Designing a nanobody against a Bifidobacterium response regulator

The target is a response regulator from Bifidobacterium, possibly a single domain of it.

Target sequence: MGGNEPETANVIRIGVLDNDPFALDAMCAMIAAMSRDLRIVWSTGSPAVAIEHCHNAHTRPDVLVLDMALGGITGADVCRRIRRRTSEVGIVCVTSYSTDVYRAEAIAAGAQGLLAKE

Starting nanobody, numbered sequentially along the chain: QVQLVESGGGSVQAGGSLRLSCAASGRTDGIRFMAWFRQAPGKERENVAVILLRTGGTYYAESVKGRFTISRDNAKNTVYLQMNSLKPEDTAVYYCAAYAVDDLGGGDRIWKEYWGQGTQVTVSS

A model of the two together, with the target as the first chain:
């Protein structure tokens, strides 16, 4: 929300989850660069925080972008936990690995898609 | 809470060079990355380059790759855009943006964007 940009109804609010702090910043930068219509509203390295944000109507993003590999928990597990209480968040999973390996798991867990990182 | 001031714009002939500066002041410790955007008359504002302040990683729009370089000073309060081999299609108002977080603890980060007022770059044939 800069001084030169009017607030518009076309802004898509993005939350980002990745437990690698350098990957998190890089992913946020790439999302911000893709389109003026994408606005990062929060980012976190904590799956629990991301889930809480998605369940709370005040912090819920329009889209959650999350890494499939989150250390002790998978992105699919995060998707399942979010979907227990809401379908009002679009979920896009990303991975450094082959999308074929993770795609079925991500969709079964309630994600709308899986993209390769980069 | 963050103020951005661009400078270095002007007029040059095609093939020339310019160097833009963007100085950040105020609460700058939360800035994670900075970027240059540009807006030509009748066109949407588009990203030109991005720099990650913690790592120095950079990203460029395809139309400027190899000709433009984004960099930062040692204090990470000023970013630069070195524009070489300028073309008439590079004519635009160039805007600096800064993307900052308020770290609320527990890994929770709330993001804010800050924009400068822009500096005109004009490249004539």
């Amino acid at each position: 929300m800069g001084g030169n940009e009017p607030e518009t109804a076309n802004v898509i609010r993005i939350g980002v989850l990745d437990n690698d702090p350098f990957a998190l910043d890089a992913m946020c930068a790439m999302i911000a660069a893709m389109s003026r219509d994408l606005r990062i509203v929060w980012s976190t390295g904590s799956p629990a925080v991301a889930i809480e944000h998605c369940h709370n109507a005040h912090t819920r993003p329009d889209v959650l972008v999350l890494d499939m590999a989150l250390g002790g928990i998978t992105g699919a597990d995060v998707c399942r936990r979010i979907r227990r209480r809401t379908s009002e968040v679009g979920i896009v999973c990303v991975t450094s690995y082959s999308t074929d390996v993770y795609r079925a798991e991500a969709i079964a867990a309630g994600a709308q898609g899986l993209l390769a990182k980069e | 809470q963050v103020q951005l001031v661009e400078s270095g714009g002007g007029s040059v002939q095609a093939g020339g060079s310019l160097r833009l500066s963007c100085a950040a002041s105020g609460r700058t410790d939360g800035i994670r990355f900075m970027a240059w955007f540009r807006q030509a008359p009748g066109k949407e504002r588009e990203n030109v380059a991005v720099i990650l302040l913690r790592t120095g990683g950079t990203y460029y729009a395809e139309s400027v790759k190899g000709r433009f370089t984004i960099s930062r000073d040692n204090a990470k309060n000023t970013v630069y855009l070195q524009m070489n081999s300028l073309k008439p299609e590079d004519t635009a108002v160039y805007y600096c943006a800064a993307y900052a977080v308020d770290d609320l603890g527990g890994g929770d980060r709330i993001w804010k964007e800050y924009w400068g007022q822009g500096t005109q770059v004009t490249v004539s044939s």

Every structure and every judgment of binding here comes from prediction, and none from measurement.

1. There is reason to expect that I to V at position 110, in the binder's CDR3, makes binding neither stronger nor weaker. I110 only grazes target V41 and W42, and the shorter valine makes no lasting contact. Elsewhere, binder D108 loses its packing on target V49, and binder E113 its salt bridge to target R39. These contacts appear to matter little. The starting design remains the running best.

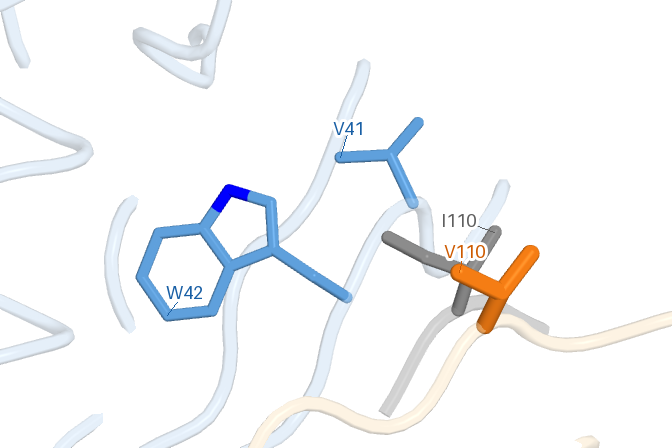
I to V at position 110 beside target V41 and W42, with the old side chain gray, the new one orange and target residues blue. Each close-up shows one of several predicted models, with close polar atoms joined by dashes; the discussion ignores those that don't recur across predictions.

2. With F to R at position 33, Y to V at 59, G to S at 107 and D to R at 108, interaction with the target is predicted to be disfavored. In the running best, F33 rests on target C28, A29 and A32, and Y59 on target M30. G107 hydrogen-bonds through its backbone to target T44, while D108 meets target V49 and H53. The mutant has no reliable pose and is dropped. Putting a charge against a nonpolar patch at 33 could be costly, but no substitution is tested alone.

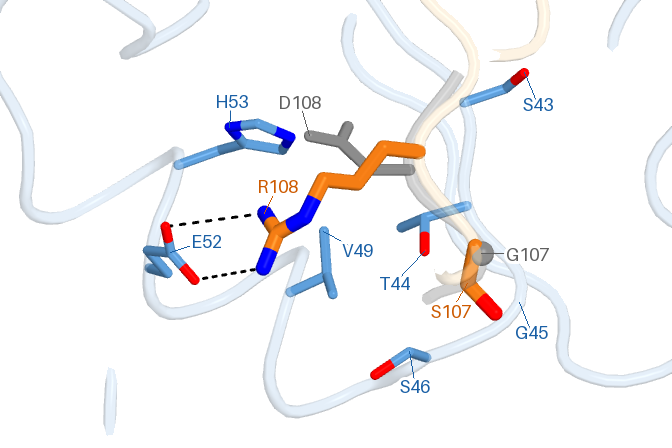
D to R at 108 and G to S at 107, with target S43, T44, V49 and H53.

3. For T to Q at position 55, in CDR2, the predicted binding verdict is neutral. T55 lies against target F22. Glutamine keeps that packing and adds a hydrogen bond to the F22 backbone. Meanwhile binder R54 loses its salt bridge to target D25, and binder R45 no longer sits near the like-charged target R36. Gains and losses may cancel, or all may be small. T55 stays.

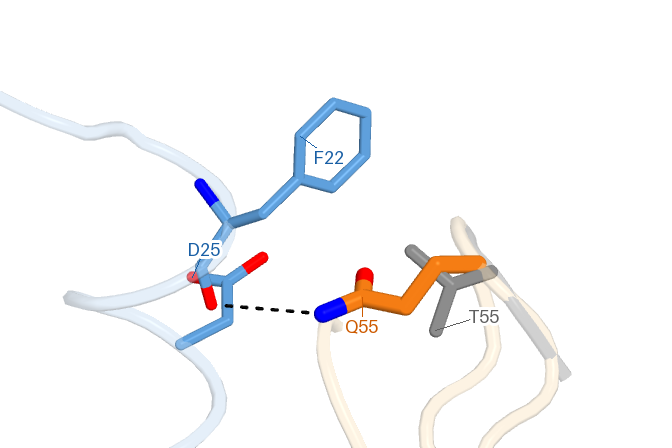
T to Q at position 55, with target F22 and D25.

4. The predicted effect of K to H at position 112, judged against the running best, is an improvement. Neither side chain holds a steady contact with the target, so the contacts do not explain the gain. Replacing a long, charged residue with a compact, mostly neutral one might influence how CDR3 sits, but that is conjecture. This mutant becomes the running best.

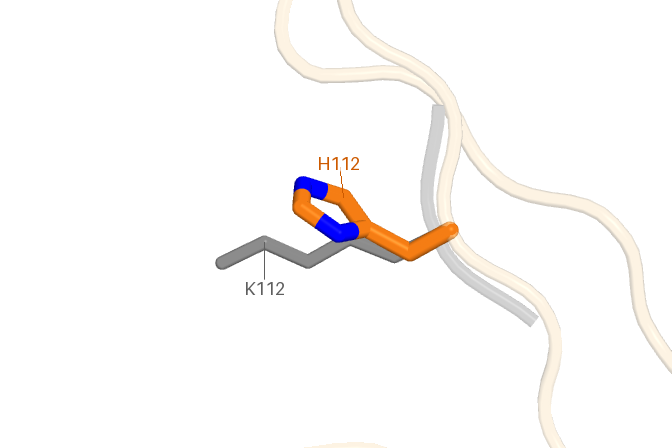
K to H at position 112, with no target residue close enough to be drawn.

5. Modeling suggests that, with Y to A at position 99, the binder loses a great deal of affinity. Y99, in CDR3, lays its ring against target A32 on a helix. Alanine removes the ring, and no dependable pose remains. Since the target offers only a methyl group here, the binder probably has to supply the bulk that closes the gap. Y99 is retained.

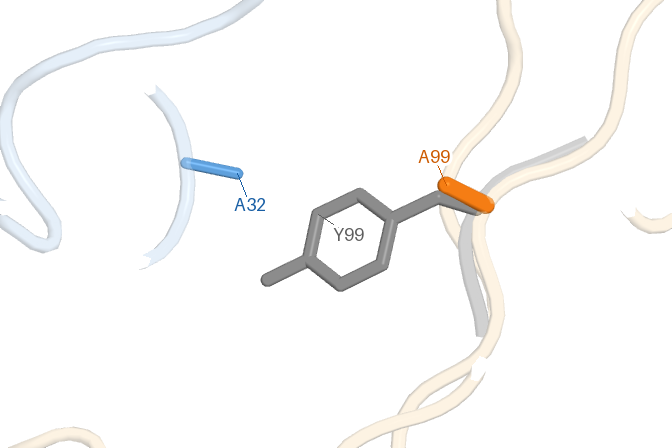
Y to A at position 99, with target A32.

6. In the mutant with Y to V at position 99, the modeled interaction is greatly weakened. Valine is hydrophobic, but it is short and branched, and the tyrosine's contact with target A32 gives way to an uncertain pose. Together with the alanine result, this suggests that the position needs reach or a broad aromatic face. The running best is unchanged.

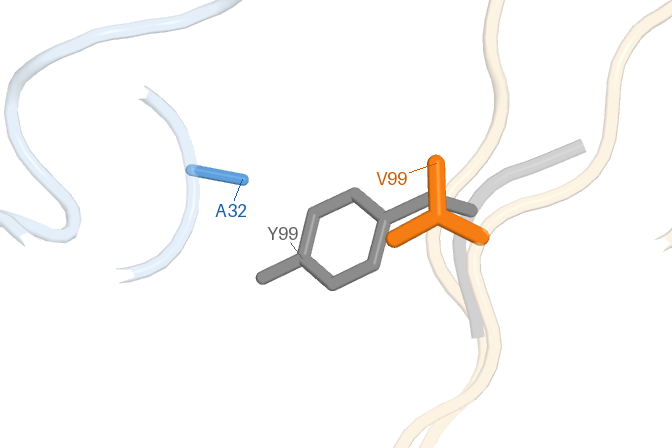
Y to V at position 99, with target A32.

7. Combining R to I at position 32, L to A at 52, T to S at 55 and I to E at 110 is expected to make binding much weaker. Binder R32, L52 and T55 ordinarily pack on target D25, A26 and F22 respectively, and I110 brushes target V41 and W42. The mutant cannot be placed with confidence. Thinning the packing along the target helix may be responsible, though the new charge at 110 could also contribute. None of these substitutions is kept.

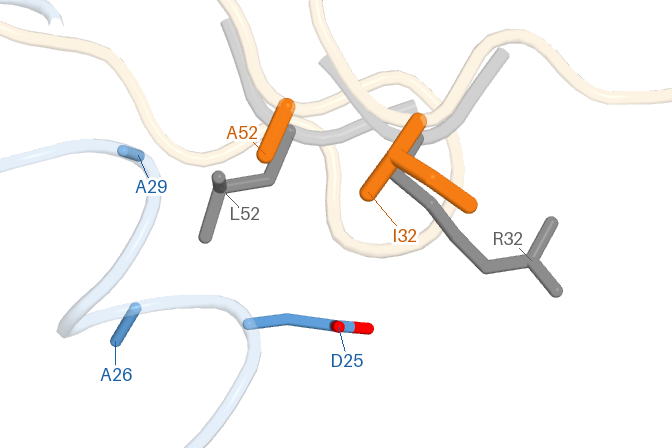
L to A at 52 and R to I at 32, with target D25, A26 and A29.

8. With D to A at position 108, in CDR3, interaction with the target is predicted to be favored. The aspartate packs on target V49 and hydrogen-bonds to target H53, whereas alanine simply packs on H53. A carboxylate is costly to strip of water, and beside a nonpolar valine its hydrogen bond may not repay that cost. A108 joins H112 in the running best.

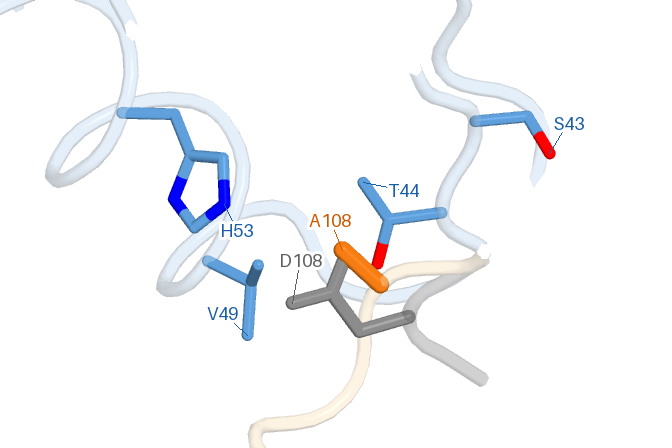
D to A at position 108, with target S43, T44, V49 and H53.

9. For R to N at position 54, in CDR2, the computed verdict on binding is neutral. The arginine packs on target F22, forms a salt bridge with D25 and hydrogen-bonds to the backbone of P21. Asparagine gives up the P21 bond but still meets F22, and it hydrogen-bonds to D25. A positive charge seems unnecessary here. The running best keeps R54.

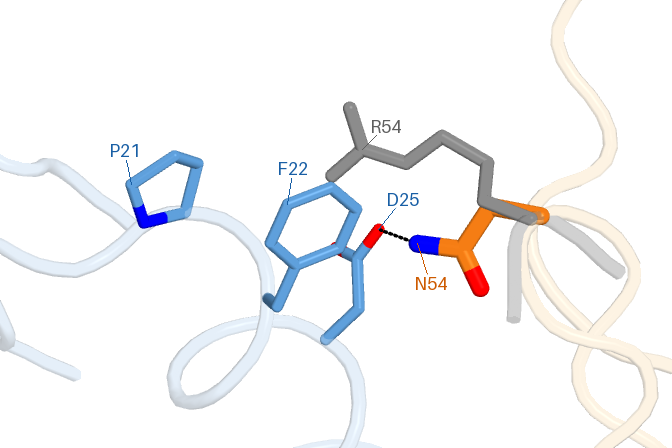
R to N at position 54, with target P21, F22 and D25.

10. The expected effect of G to Q at position 106, relative to the running best, is neutral. This CDR3 glycine just skims target V49, and glutamine has only marginal contact with V49 and H53. Binder W115 picks up packing on target P6, with no evident benefit. Position 106 probably lies at the rim, where a flexible polar side chain can stay in water. G106 stays.

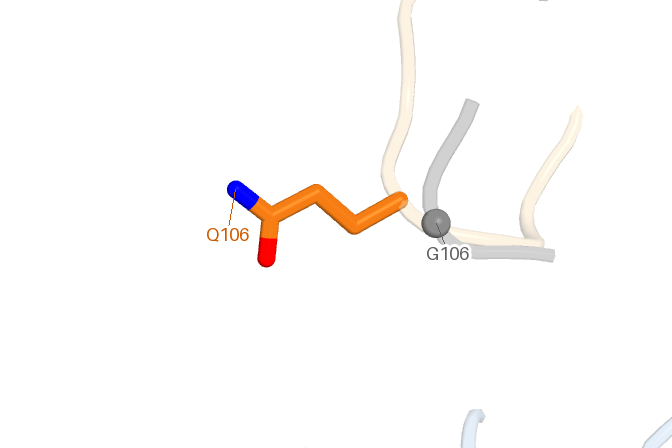
G to Q at position 106, with no target residue near enough to be drawn.

11. Modeling suggests that, with G to S at position 30, T to A at 58, Y to W at 99 and W to P at 111, the binder gains affinity. Positions 30 and 58 have no steady target contact before or after. W99 keeps the packing on target A32, consistent with a need for a large ring. Binder W111 packs on target C28, I40, W42 and S43, hydrogen-bonds to S43 and pairs backbone to backbone with V41. Proline, which has no backbone NH, only packs on I40 and V41, and binder A108 also loses its packing on target H53. The contacts therefore do not account for the gain. A larger ring at 99 or a stiffer CDR3 might, but no single substitution can be credited. All four enter the running best.

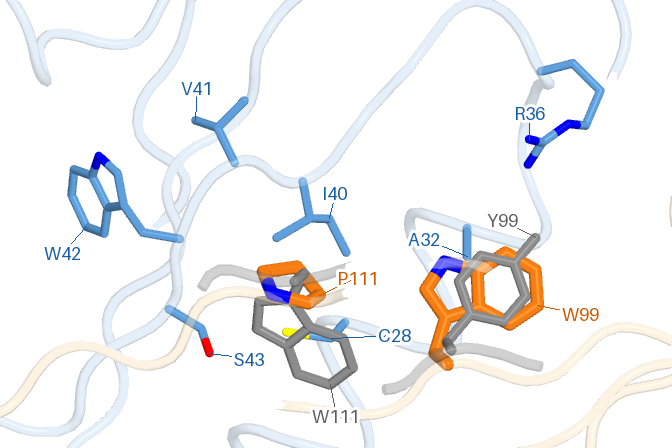
W to P at 111 and Y to W at 99, with target C28, A32, I40, V41, W42 and S43.

12. In the mutant with L to Y at position 52, G to F at 106, A to L at 108 and Y to N at 114, the predicted interaction is sharply weakened. Beforehand, L52 sits on target A26, G106 and A108 lightly touch the region around target V49, and Y114 has no stable contact. No trustworthy pose emerges afterward. The larger residues at 52, 106 and 108 may crowd the interface, although the cause is not isolated. The mutant is set aside.

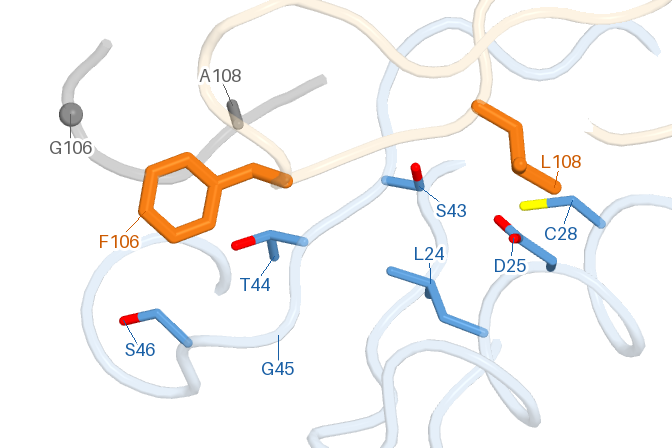
A to L at 108 and G to F at 106, overlaid on the earlier design's pose, with target residues including S43, T44 and G45.

13. There is reason to expect that L to Y at position 52, R to M at 54, Y to I at 59 and G to I at 106 together make binding much weaker. The pose shifts. Y52 packs on target F22, whereas leucine rested on A26. M54 cannot form the salt bridge to target D25 and hardly reaches F22. I59 still meets target M30, and I106 stays marginal near target V49. Tyrosine at 52 is shared with the previous mutant, which makes it a suspect without proving the case. The running best stands.

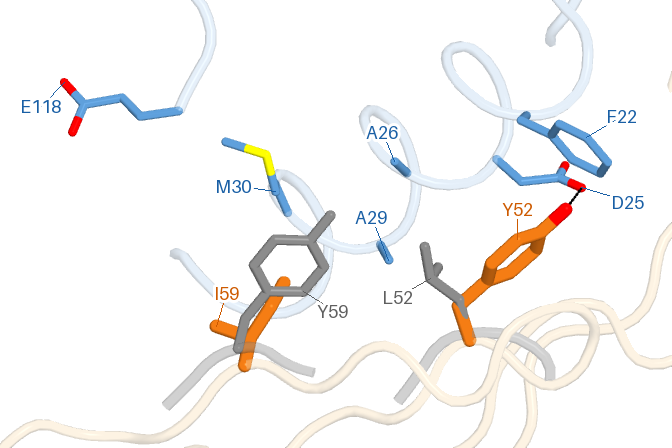
L to Y at 52 and Y to I at 59, with target F22, A26, A29 and M30.

14. With R to H at position 32, L to V at 52, A to F at 108 and I to Y at 110, modeled interaction with the target is strongly disfavored. R32 and L52 had packed on target D25 and A26, while A108 and I110 only skirted the target near V41 to T44. The mutant's pose is unresolved. The new rings may not fit, or valine may be too short at 52. Every mutant that replaces L52 fares badly, but always with other substitutions present. This one is also dropped.

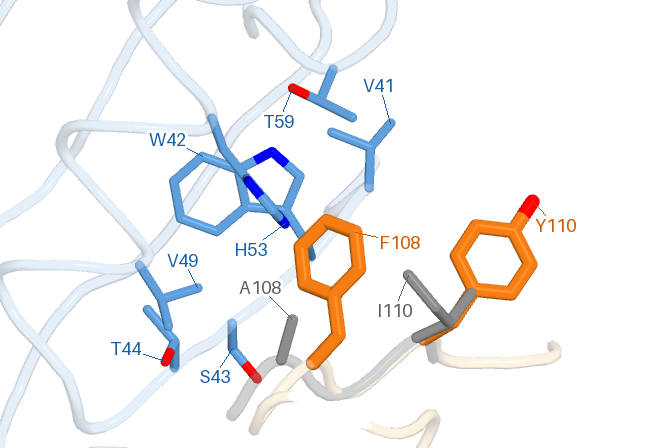
A to F at 108 and I to Y at 110, with target V41, W42, S43, T44, V49 and H53.

15. For R to G at position 54, the predicted binding verdict is neutral. Removing the side chain abolishes the salt bridge to target D25 and leaves only a glancing contact with F22. As the asparagine result hinted, this arginine seems dispensable, perhaps because an exposed salt bridge gains little over contact with water. With no gain predicted, R54 stays.

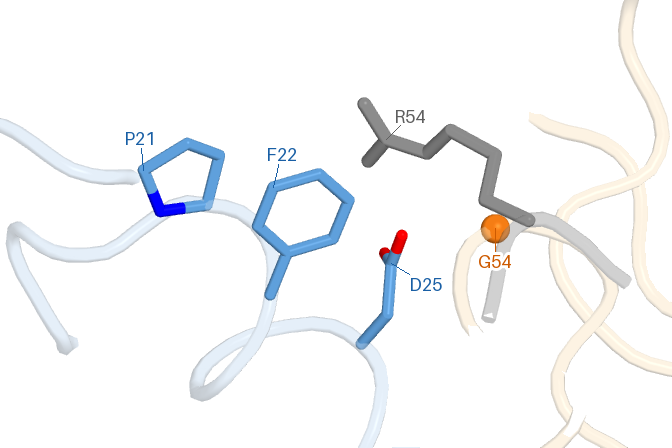
R to G at position 54, with target P21, F22 and D25.

16. The computed effect of R to Q at position 109, against the running best, is neutral. This CDR3 arginine packs on target L24, forms a salt bridge with D25 and hydrogen-bonds to S43, with which it also pairs backbone to backbone. Glutamine keeps only the backbone pairing. That may be the part that matters, or binder R54 may suffice as a partner for target D25. R109 is retained.

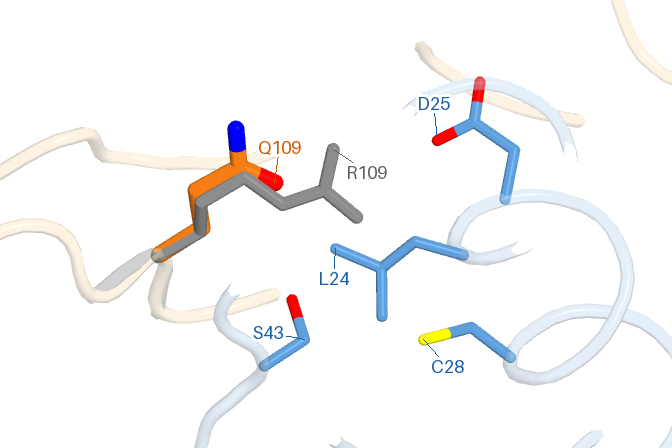
R to Q at position 109, with target L24, D25, C28 and S43.

17. Modeling suggests that, with F to I at position 33, in CDR1, the binder loses much of its affinity. The phenylalanine ring covers target C28, A29 and A32, and with isoleucine no convincing pose is found. These small helical residues probably present a shallow surface that suits a flat ring better than a branched chain. F33 stays.

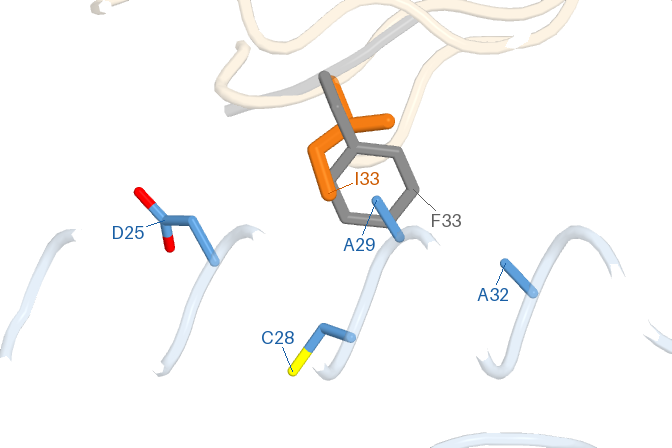
F to I at position 33, overlaid on the earlier design's pose, with target D25, C28, A29 and A32.

The best design overall is mutant 11, which carries S30, A58, W99, A108, P111 and H112. It is predicted to bind far better than the starting nanobody, and its interface is modeled with confidence.

Final sequence: QVQLVESGGGSVQAGGSLRLSCAASGRTDSIRFMAWFRQAPGKERENVAVILLRTGGAYYAESVKGRFTISRDNAKNTVYLQMNSLKPEDTAVYYCAAWAVDDLGGGARIPHEYWGQGTQVTVSS

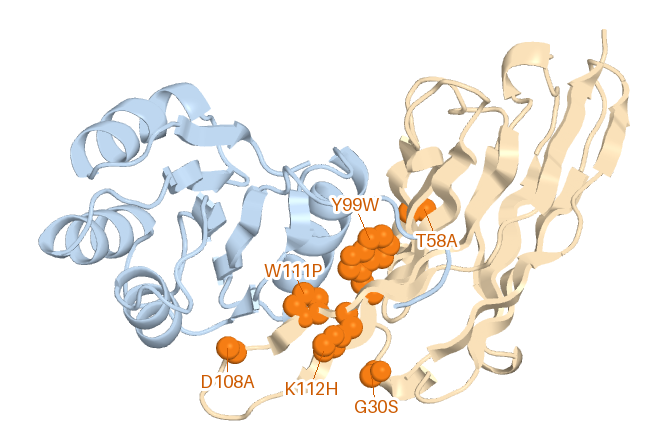
The final complex, with the target pale blue, the binder pale orange and side chains that differ from the start as orange spheres.

Above all, the predictions favor aromatic rings against the small residues of the target helix: phenylalanine at binder position 33, over target C28, A29 and A32, and tyrosine or tryptophan at 99, over target A32. Binder L52 on target A26, Y59 on target M30 and R32 on target D25 extend this surface and are prudent to keep, though none is tested alone.

In CDR3, the favored design retains backbone hydrogen bonds from binder G107 and R109 to target T44 and S43, with binder P111 against target I40 and V41. The predictions prefer small, uncharged alanine to aspartate at 108 and, for reasons the contacts do not reveal, histidine to lysine at 112. Either salt bridge to target D25, from binder 54 or 109, appears expendable on its own, and modest changes at 55, 106 and 110 are tolerated.

What the predictions most clearly discourage is trading the ring at 33 or 99 for a smaller aliphatic side chain. They also argue, less specifically, against combinations that replace L52 or put a bulky residue at 108.